The binder, a nanobody, covered a surface of the KEOPS complex Pcc1-like subunit from Metallosphaera where an N-terminal β-strand ran alongside a C-terminal helix. Hydrophobic side chains lined the junction between them, with charged residues on either side. All structures and binding effects described here came from computation, and none was measured.

Target sequence: MYVKVRLELVTPFSKEMVDSLKADNIDLPHGMKIEMRNLEGKVEVCVEVELVDPKSVLTLRNTVDEILEHIELVDNVLKRST

Starting binder sequence: QVQLVESGGGLVQAGGSLRLSCAASGFTFSTYTMGWYRQAPGKEREFVAAILRSGNIAYYADSVKGRFTISRDNAKNTVYLQMNSLKPEDTAVYYCAVSSRRFMRFPGDVDYWGQGTQVTVSS

Co-folded model of the target and the binder:
């Protein structure tokens, strides 16, 4: 069974956001996939994880929480540097 | 003391729209993730949408993506859920939710719940 999380970020710096997220070294747990799309003025981040046991749920929660924290930090930097 | 007060529920025909509001007090609204969950009769409470503190980052359950939009106004301590193209399966009690976690997806991730507002979509 797979759980998909689809995140939307509204930003005029959508290309810079995607480039920054792709350049970062993020160690993904086994069974987790991340795809990022620049949609001009919006970034879509899709996270997919296979739920095989209760540990998979904790891993999803913690990993997506860290991704969201990182996106917030980059968004703040991009808004302030321009 | 944390309070979450939902409003805007009601009866609407399929294809119609409703806008839910949740007025928050008793905590620093602008630093928390806000969200909406719903519970249909005989079903478990399920995630609908969440929005991070800045208002720029949101995520949705697949069943409502493209039809529902979450937003927040940090100056008014209020979170909104715009529900368009409503379907009978959207019938539920809708709950405002607060979390100290950025990722709020499962009911266990919620720190505080509102009292709920009924949304009924007739065919």
């Amino acid at each position: 069974m797979y759980v998909k999380v689809r995140l939307e970020l509204v930003t005029p710096f959508s290309k810079e956001m995607v480039d920054s997220l792709k350049a970062d070294n993020i160690d993904l747990p086994h069974g987790m996939k991340i795809e990022m799309r620049n949609l001009e003025g919006k970034v879509e981040v899709c996270v997919e994880v296979e739920l095989v046991d209760p540990k998979s749920v904790l891993t999803l929660r913690n990993t997506v929480d860290e991704i969201l924290e990182h996106i917030e930090l980059v968004d703040n930097v991009l808004k302030r540097s321009t | 003391q944390v309070q979450l007060v939902e409003s805007g529920g009601g009866l609407v025909q399929a294809g119609g729209s409703l806008r839910l509001s949740c007025a928050a007090s008793g905590f620093t609204f602008s630093t928390y993730t806000m969200g909406w969950y719903r519970q249909a009769p005989g079903k478990e409470r399920e995630f609908v949408a969440a929005i991070l503190r800045s208002g720029n980052i949101a995520y949705y359950a697949d069943s409502v993506k493209g039809r529902f939009t979450i937003s927040r106004d940090n100056a008014k301590n209020t979170v909104y859920l715009q529900m368009n193209s409503l379907k009978p399966e959207d019938t539920a009690v809708y709950y405002c939710a607060v979390s100290s976690r950025r990722f709020m997806r499962f009911p266990g991730d919620v720190d505080y719940w509102g009292q709920g507002t009924q949304v009924t979509v007739s065919s």

Residues were numbered sequentially along each chain, without an antibody numbering scheme. In the starting model, the binder's CDR2 paired with the target strand through backbone hydrogen bonds, N56 to V10 and A58 to E8, while CDR3 lay against the helix. Each design was compared with its parent, the best sequence up to that point. Substitutions always refer to the binder.

For Y59L, F103M and D109Y together, the predicted change in binding was a large decrease, and no reliable complex was obtained. In the parent, Y59 in CDR2 had rested on target L7. In CDR3, F103 had packed against target V5, R61, V64 and D65, and D109 had formed a salt bridge with R61. The design gave up aromatic packing and a charge pair at once, so their contributions could not be separated.

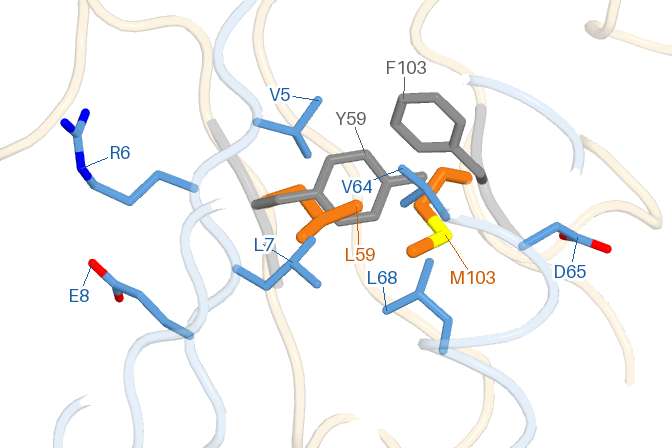
F103M and Y59L, overlaid on the parent's pose near target V5, L7 and V64, with old side chains in gray, new ones in orange and target residues in blue. Here and below, any dashes link polar atoms that lie close in one sampled model; some don't hold up in repeat predictions, and the text doesn't count them.

Given I57T, R102K and F106V, binding was expected to be greatly diminished, and the binder's position was uncertain. I57 in CDR2 had packed on target L9, I71 and E72. In CDR3, R102 had lain on L68 and E69 and paired with E72, while F106 had covered V57, L60 and R61. Threonine and valine offer less nonpolar surface than the residues they replaced, which may have left these patches poorly covered.

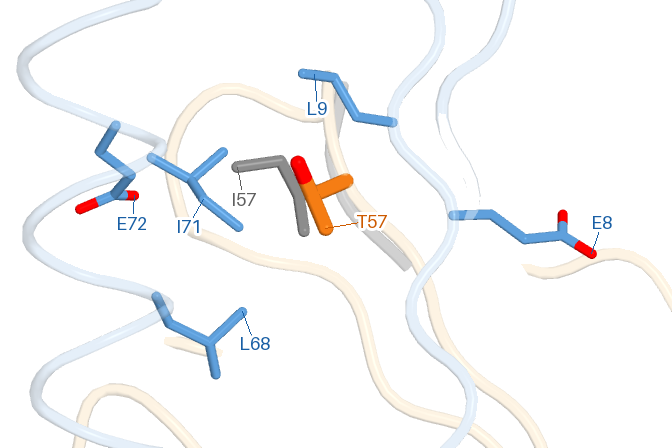
I57T, overlaid on the parent's pose beside target L9, L68 and I71.

In this binder, A58W with F103Y was predicted to reduce binding sharply, leaving no dependable pose. A58 had bonded to target E8 through its backbone, an interaction that a larger side chain does not directly strengthen. Tyrosine at 103 added a hydroxyl to a ring that had sat against target V5 and V64, and burying that polar group could have been costly.

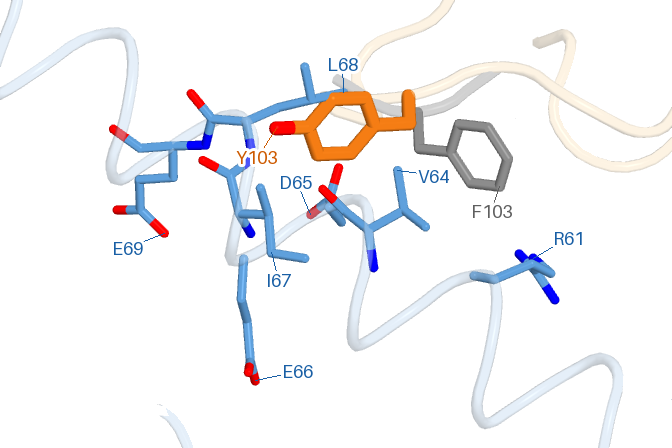
F103Y, overlaid on the parent's pose near target R61, V64, D65 and L68.

Carrying A58Y and F103L, the modelled complex appeared far less stable than the parent and could not be placed with confidence. Leucine kept position 103 hydrophobic but lacked the broad ring that had spanned the target's strand and helix. Position 58, part of the backbone pairing with target E8, again became bulky, so either change might have been responsible.

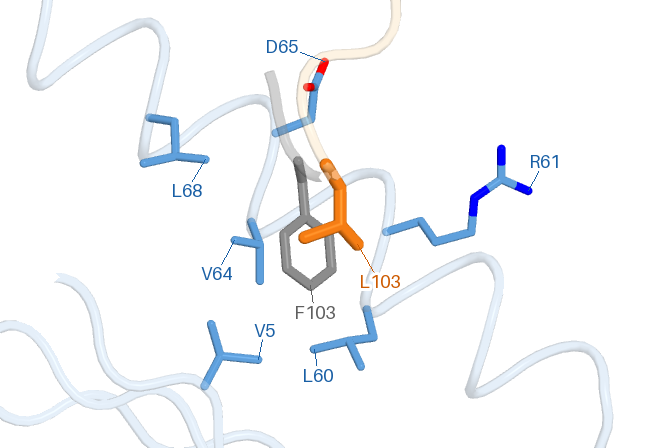
F103L, overlaid on the parent's pose among target V5, L60, R61 and V64.

The computed effect of R53K, A58N and R102M was a large loss of binding, with no well-defined interface. Both arginines, R53 in CDR2 and R102 in CDR3, had formed salt bridges with target E72. Lysine retained the charge and methionine did not, so this acidic stretch of helix was probably less well matched. The part played by N58 was unknown.

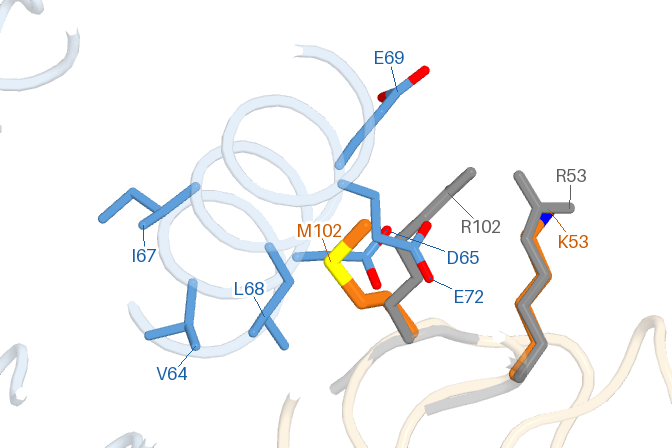
R102M and R53K, overlaid on the parent's pose near target D65, L68, E69 and E72.

With L52Y and R101H, the model anticipated weaker binding. L52 in CDR2 had packed on target L68 and E72, whereas Y52 only grazed E72. R101 in CDR3 had hydrogen-bonded to target N62 while lying near the like-charged R61, and H101 made no lasting contact. Binder I57 gained packing on L68 and R102 on D65, but R102 lost its salt bridge with E72, and R105 its hydrogen bond to the backbone of target K4.

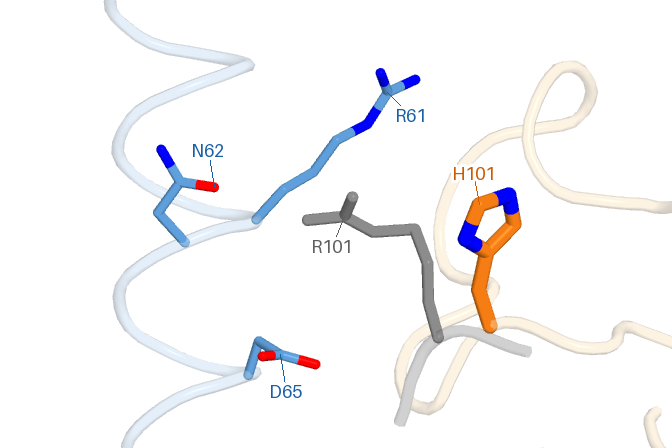
R101H beside target R61, N62 and D65.

L52I with F103L was predicted to weaken binding severely, and no trustworthy pose emerged. Both substitutions preserved hydrophobicity, but they altered the shapes presented to target L68 and E72 at position 52, and to V5 and V64 at position 103. This suggested that nonpolar character alone was insufficient at one or both positions.

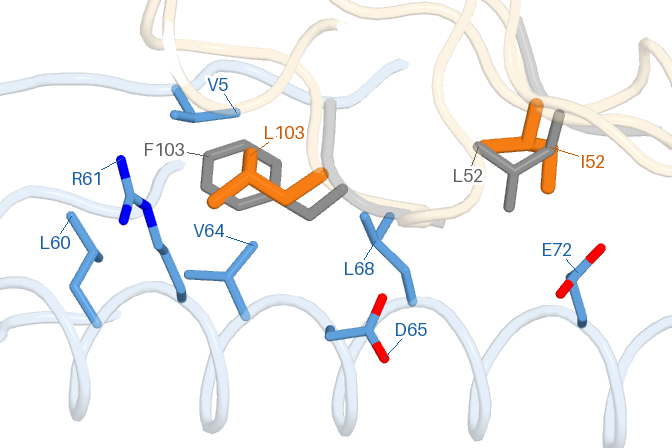
F103L and L52I near target V5, V64, L68 and E72.

With A58S and Y59D in place, the complex appeared less stable than the parent in the prediction. The binder adopted a different pose. Position 58 gave up its backbone bond to target E8 and merely brushed V77, while D59, in place of the tyrosine on L7, packed on V77 and paired with R80. A carboxylate is a poor partner for leucine, which may have favored the move toward the target's C-terminus.

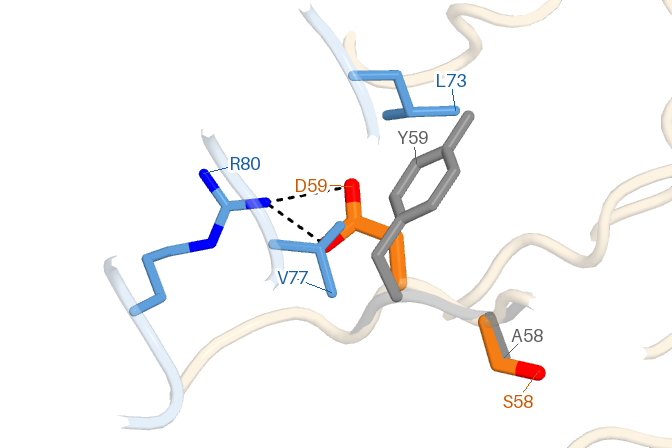
Y59D and A58S near target L73, V77 and R80, with the parent overlaid on the new pose.

For R101I and R102G, the calculated change in binding was a steep decrease, and the binder found no clear position. Isoleucine could not reproduce the side-chain hydrogen bond of R101 to target N62. Glycine removed the side chain that had covered L68 and E69 and reached E72, and it may also have loosened CDR3.

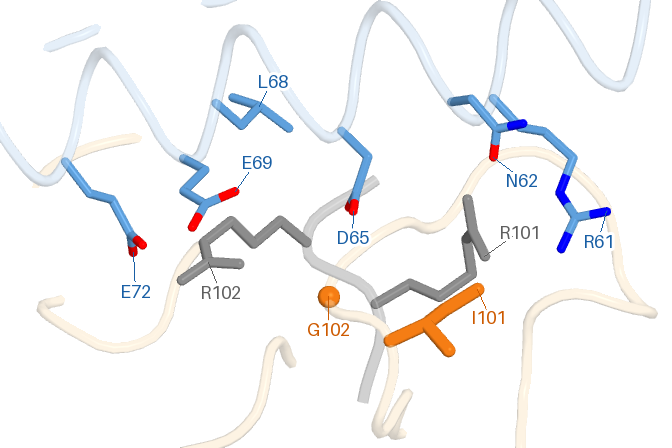
R102G and R101I, overlaid on the parent's pose along target N62, D65, L68 and E72.

Given Y59M and R101K, binding was expected to improve, and this design became the parent. Y59 had packed on target L7, and the flexible, nonpolar M59 reached V5 as well. K101 made no persistent contact, giving up the bond to N62 but also the proximity to positively charged R61. Along the strand, binder Y60 gained a backbone hydrogen bond with target R6, and N56 added packing on L9 and a bond to the V10 backbone. Binder R102 and F103 lost their backbone bonds to D65, and R102 its salt bridge with E72. Better strand pairing may have outweighed these losses, although neither substitution was tested alone.

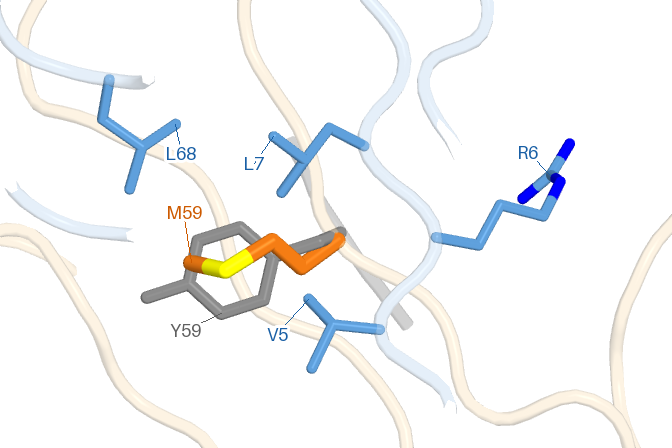
Y59M beside target V5, R6, L7 and L68.

In the new parent, L52K with F103W was predicted to reduce binding greatly, and the resulting pose was unreliable. Lysine placed a charge where leucine had packed on target L68. Tryptophan may have been too large for the site that F103 had filled among V5, L60, R61 and V64.

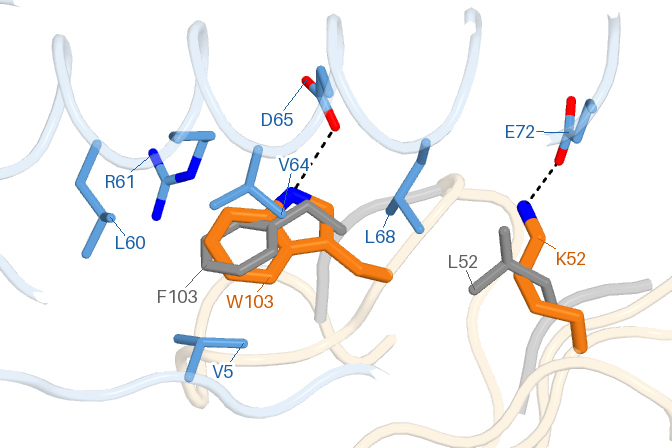
F103W and L52K near target V5, L60, V64, L68 and E72.

Carrying L52R, R53D and R105Y, the modelled complex appeared more stable than the parent, which it replaced. R52 exchanged leucine's packing on target L68 for a salt bridge with E72, taking over the role of R53. D53 sat near E72 with the same charge, so its contacts did not explain the gain. In CDR3, R105 had only skimmed target V3, K4 and V5, whereas Y105 packed on V3 and V5, plausibly because an aromatic ring suits these valines better than a charged group does. Binder I57 gained packing on L68, and F106 on L51 and R61. N56 lost its recently added bond to the V10 backbone, and framework residue D62 lost a salt bridge with target K4.

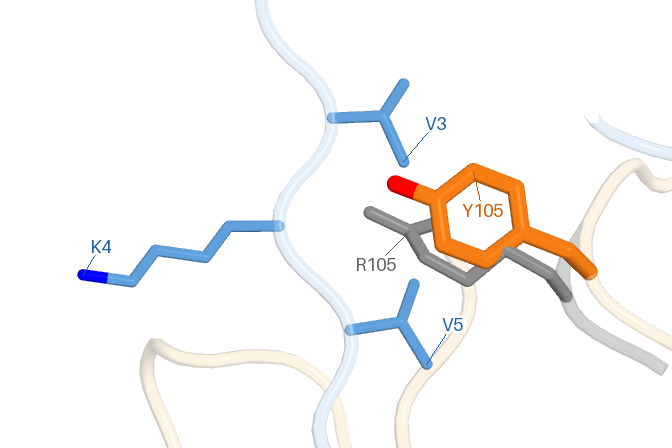
R105Y beside target V3, K4 and V5.

The predicted result of R52Q, I57V and F103L was a large decrease in binding. Neutral Q52 packed on target L68 instead of pairing with E72. V57 kept L9 and L68 but no longer reached I71 or E72, and L103 lost L60 while gaining a backbone bond to R61. Binder R102 also lost the salt bridge it had made with D65 in the parent. Relief of the like-charge contact between D53 and E72 apparently did not offset the reduced packing and charge pairing.

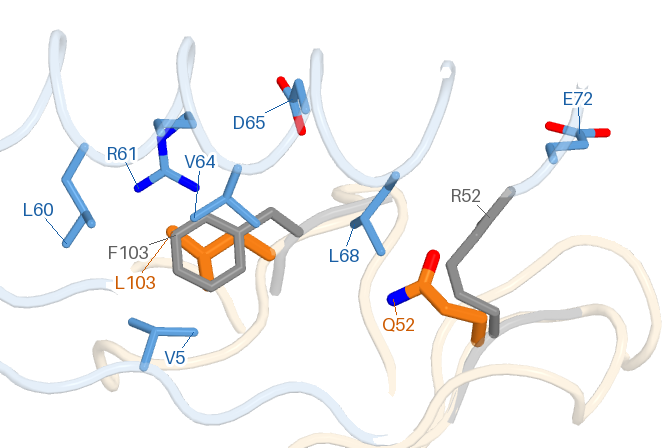
F103L and R52Q near target V5, L60, V64, L68 and E72.

Given D53Y and I57R, the model pointed to much poorer binding and yielded no credible pose. Tyrosine removed the negative charge near target E72, but arginine introduced a long, charged side chain where I57 had fitted among L9, L68, I71 and E72. The mismatch with this largely hydrophobic site was the more plausible cause, though it was not isolated.

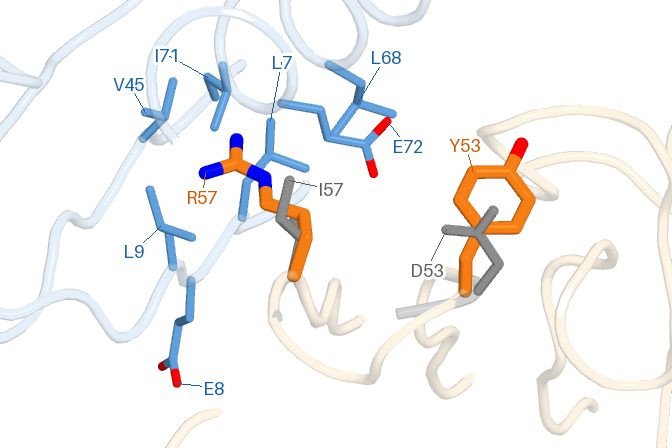
I57R and D53Y, overlaid on the parent's pose near target L9, L68, I71 and E72.

R52L, Y105H and F106H were together predicted to lower binding substantially. L52 returned to target L68, and binder R102 took up the salt bridge with E72 while losing its pairing with D65 and packing on E69. I57 no longer packed on E72. H105 kept V5 but lost V3, and H106 made only glancing contact with R61, where phenylalanine had covered L51, V57, L60 and R61. The smaller, more polar histidine rings seemed ill suited to these nonpolar patches.

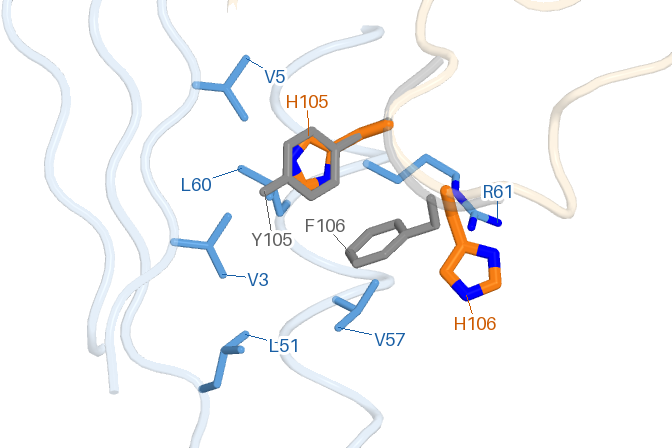
F106H and Y105H near target V3, V5, L51, V57 and L60.

Bearing R52Y and R102K, the computed complex appeared less stable than the parent. Y52 packed on target L68 in place of the salt bridge with E72. R102 had packed along D65, L68 and E69 and paired with both acidic residues, whereas K102 packed only on E69 and paired with E72. Binder M59, which had slipped off target V5 in the parent, regained it, but I57 lost packing on L68 and E72, and F106 on R61.

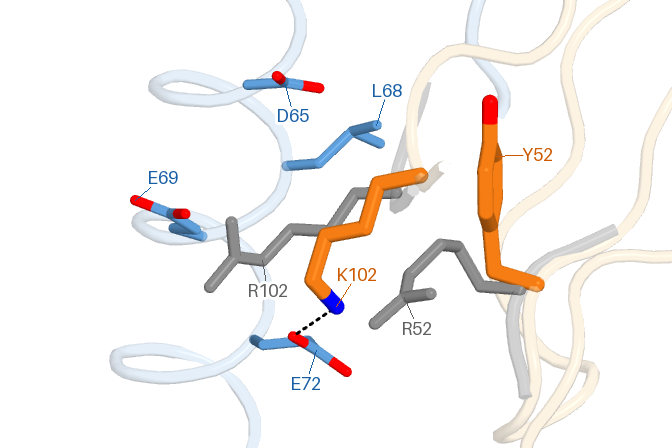
R102K and R52Y beside target D65, L68, E69 and E72.

For N56F and R102K, the predicted change in binding was a decrease. F56 in CDR2 kept the backbone pairing with target V10 but could not make asparagine's hydrogen bond to D75. K102 again turned to E72 and gave up D65 and L68. The repeated shift suggested that arginine's broad guanidinium group bridged D65 and E69 better than lysine's amine, although R102K was never tested alone.

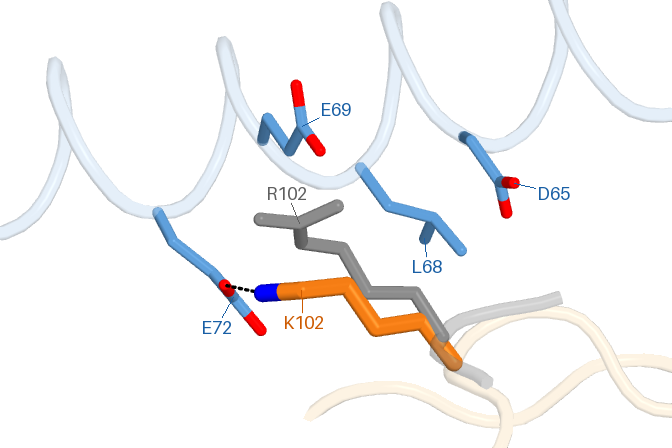
R102K beside target D65, L68, E69 and E72.

The best design overall carried Y59M and R101K together with L52R, R53D and R105Y. It had a confidently modelled interface and was predicted to bind far better than the starting nanobody.

Final binder sequence: QVQLVESGGGLVQAGGSLRLSCAASGFTFSTYTMGWYRQAPGKEREFVAAIRDSGNIAMYADSVKGRFTISRDNAKNTVYLQMNSLKPEDTAVYYCAVSSKRFMYFPGDVDYWGQGTQVTVSS

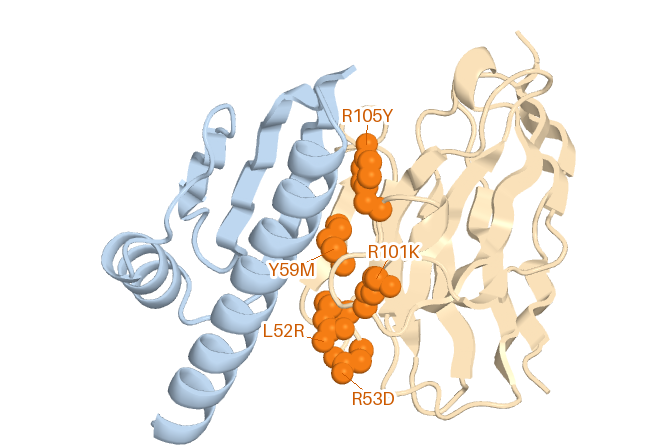
The final complex, with the target in pale blue, the binder in pale orange and side chains that differ from the start as orange spheres.

Because substitutions were always made in groups, preferences at single positions remained inferences. The predictions favored a binder that paired its backbone with the target strand, through N56, A58 and Y60 to target V10, E8 and R6, and filled the adjoining hydrophobic surface. That meant isoleucine at 57 against target L9, L68 and I71, methionine at 59 on L7, phenylalanine at 103 among V5, L60 and V64, tyrosine at 105 on V3 and V5, and phenylalanine at 106 over L51, V57 and L60. Around this core, they favored arginine at 52 for target E72 and at 102 for D65 and E69, asparagine at 56 for D75, and aspartate at 62 and 109 for R6 and R61. Binder K101 and D53 were retained without any evident favorable contact.

The predictions disfavored every design that replaced binder F103, I57, A58, R102 or F106, even conservatively. On that evidence, the changes to avoid were smaller or more polar side chains in the hydrophobic core, extra bulk at 58 or 103, a charge at 57 or 59, and loss of the arginines facing the acidic side of the target helix.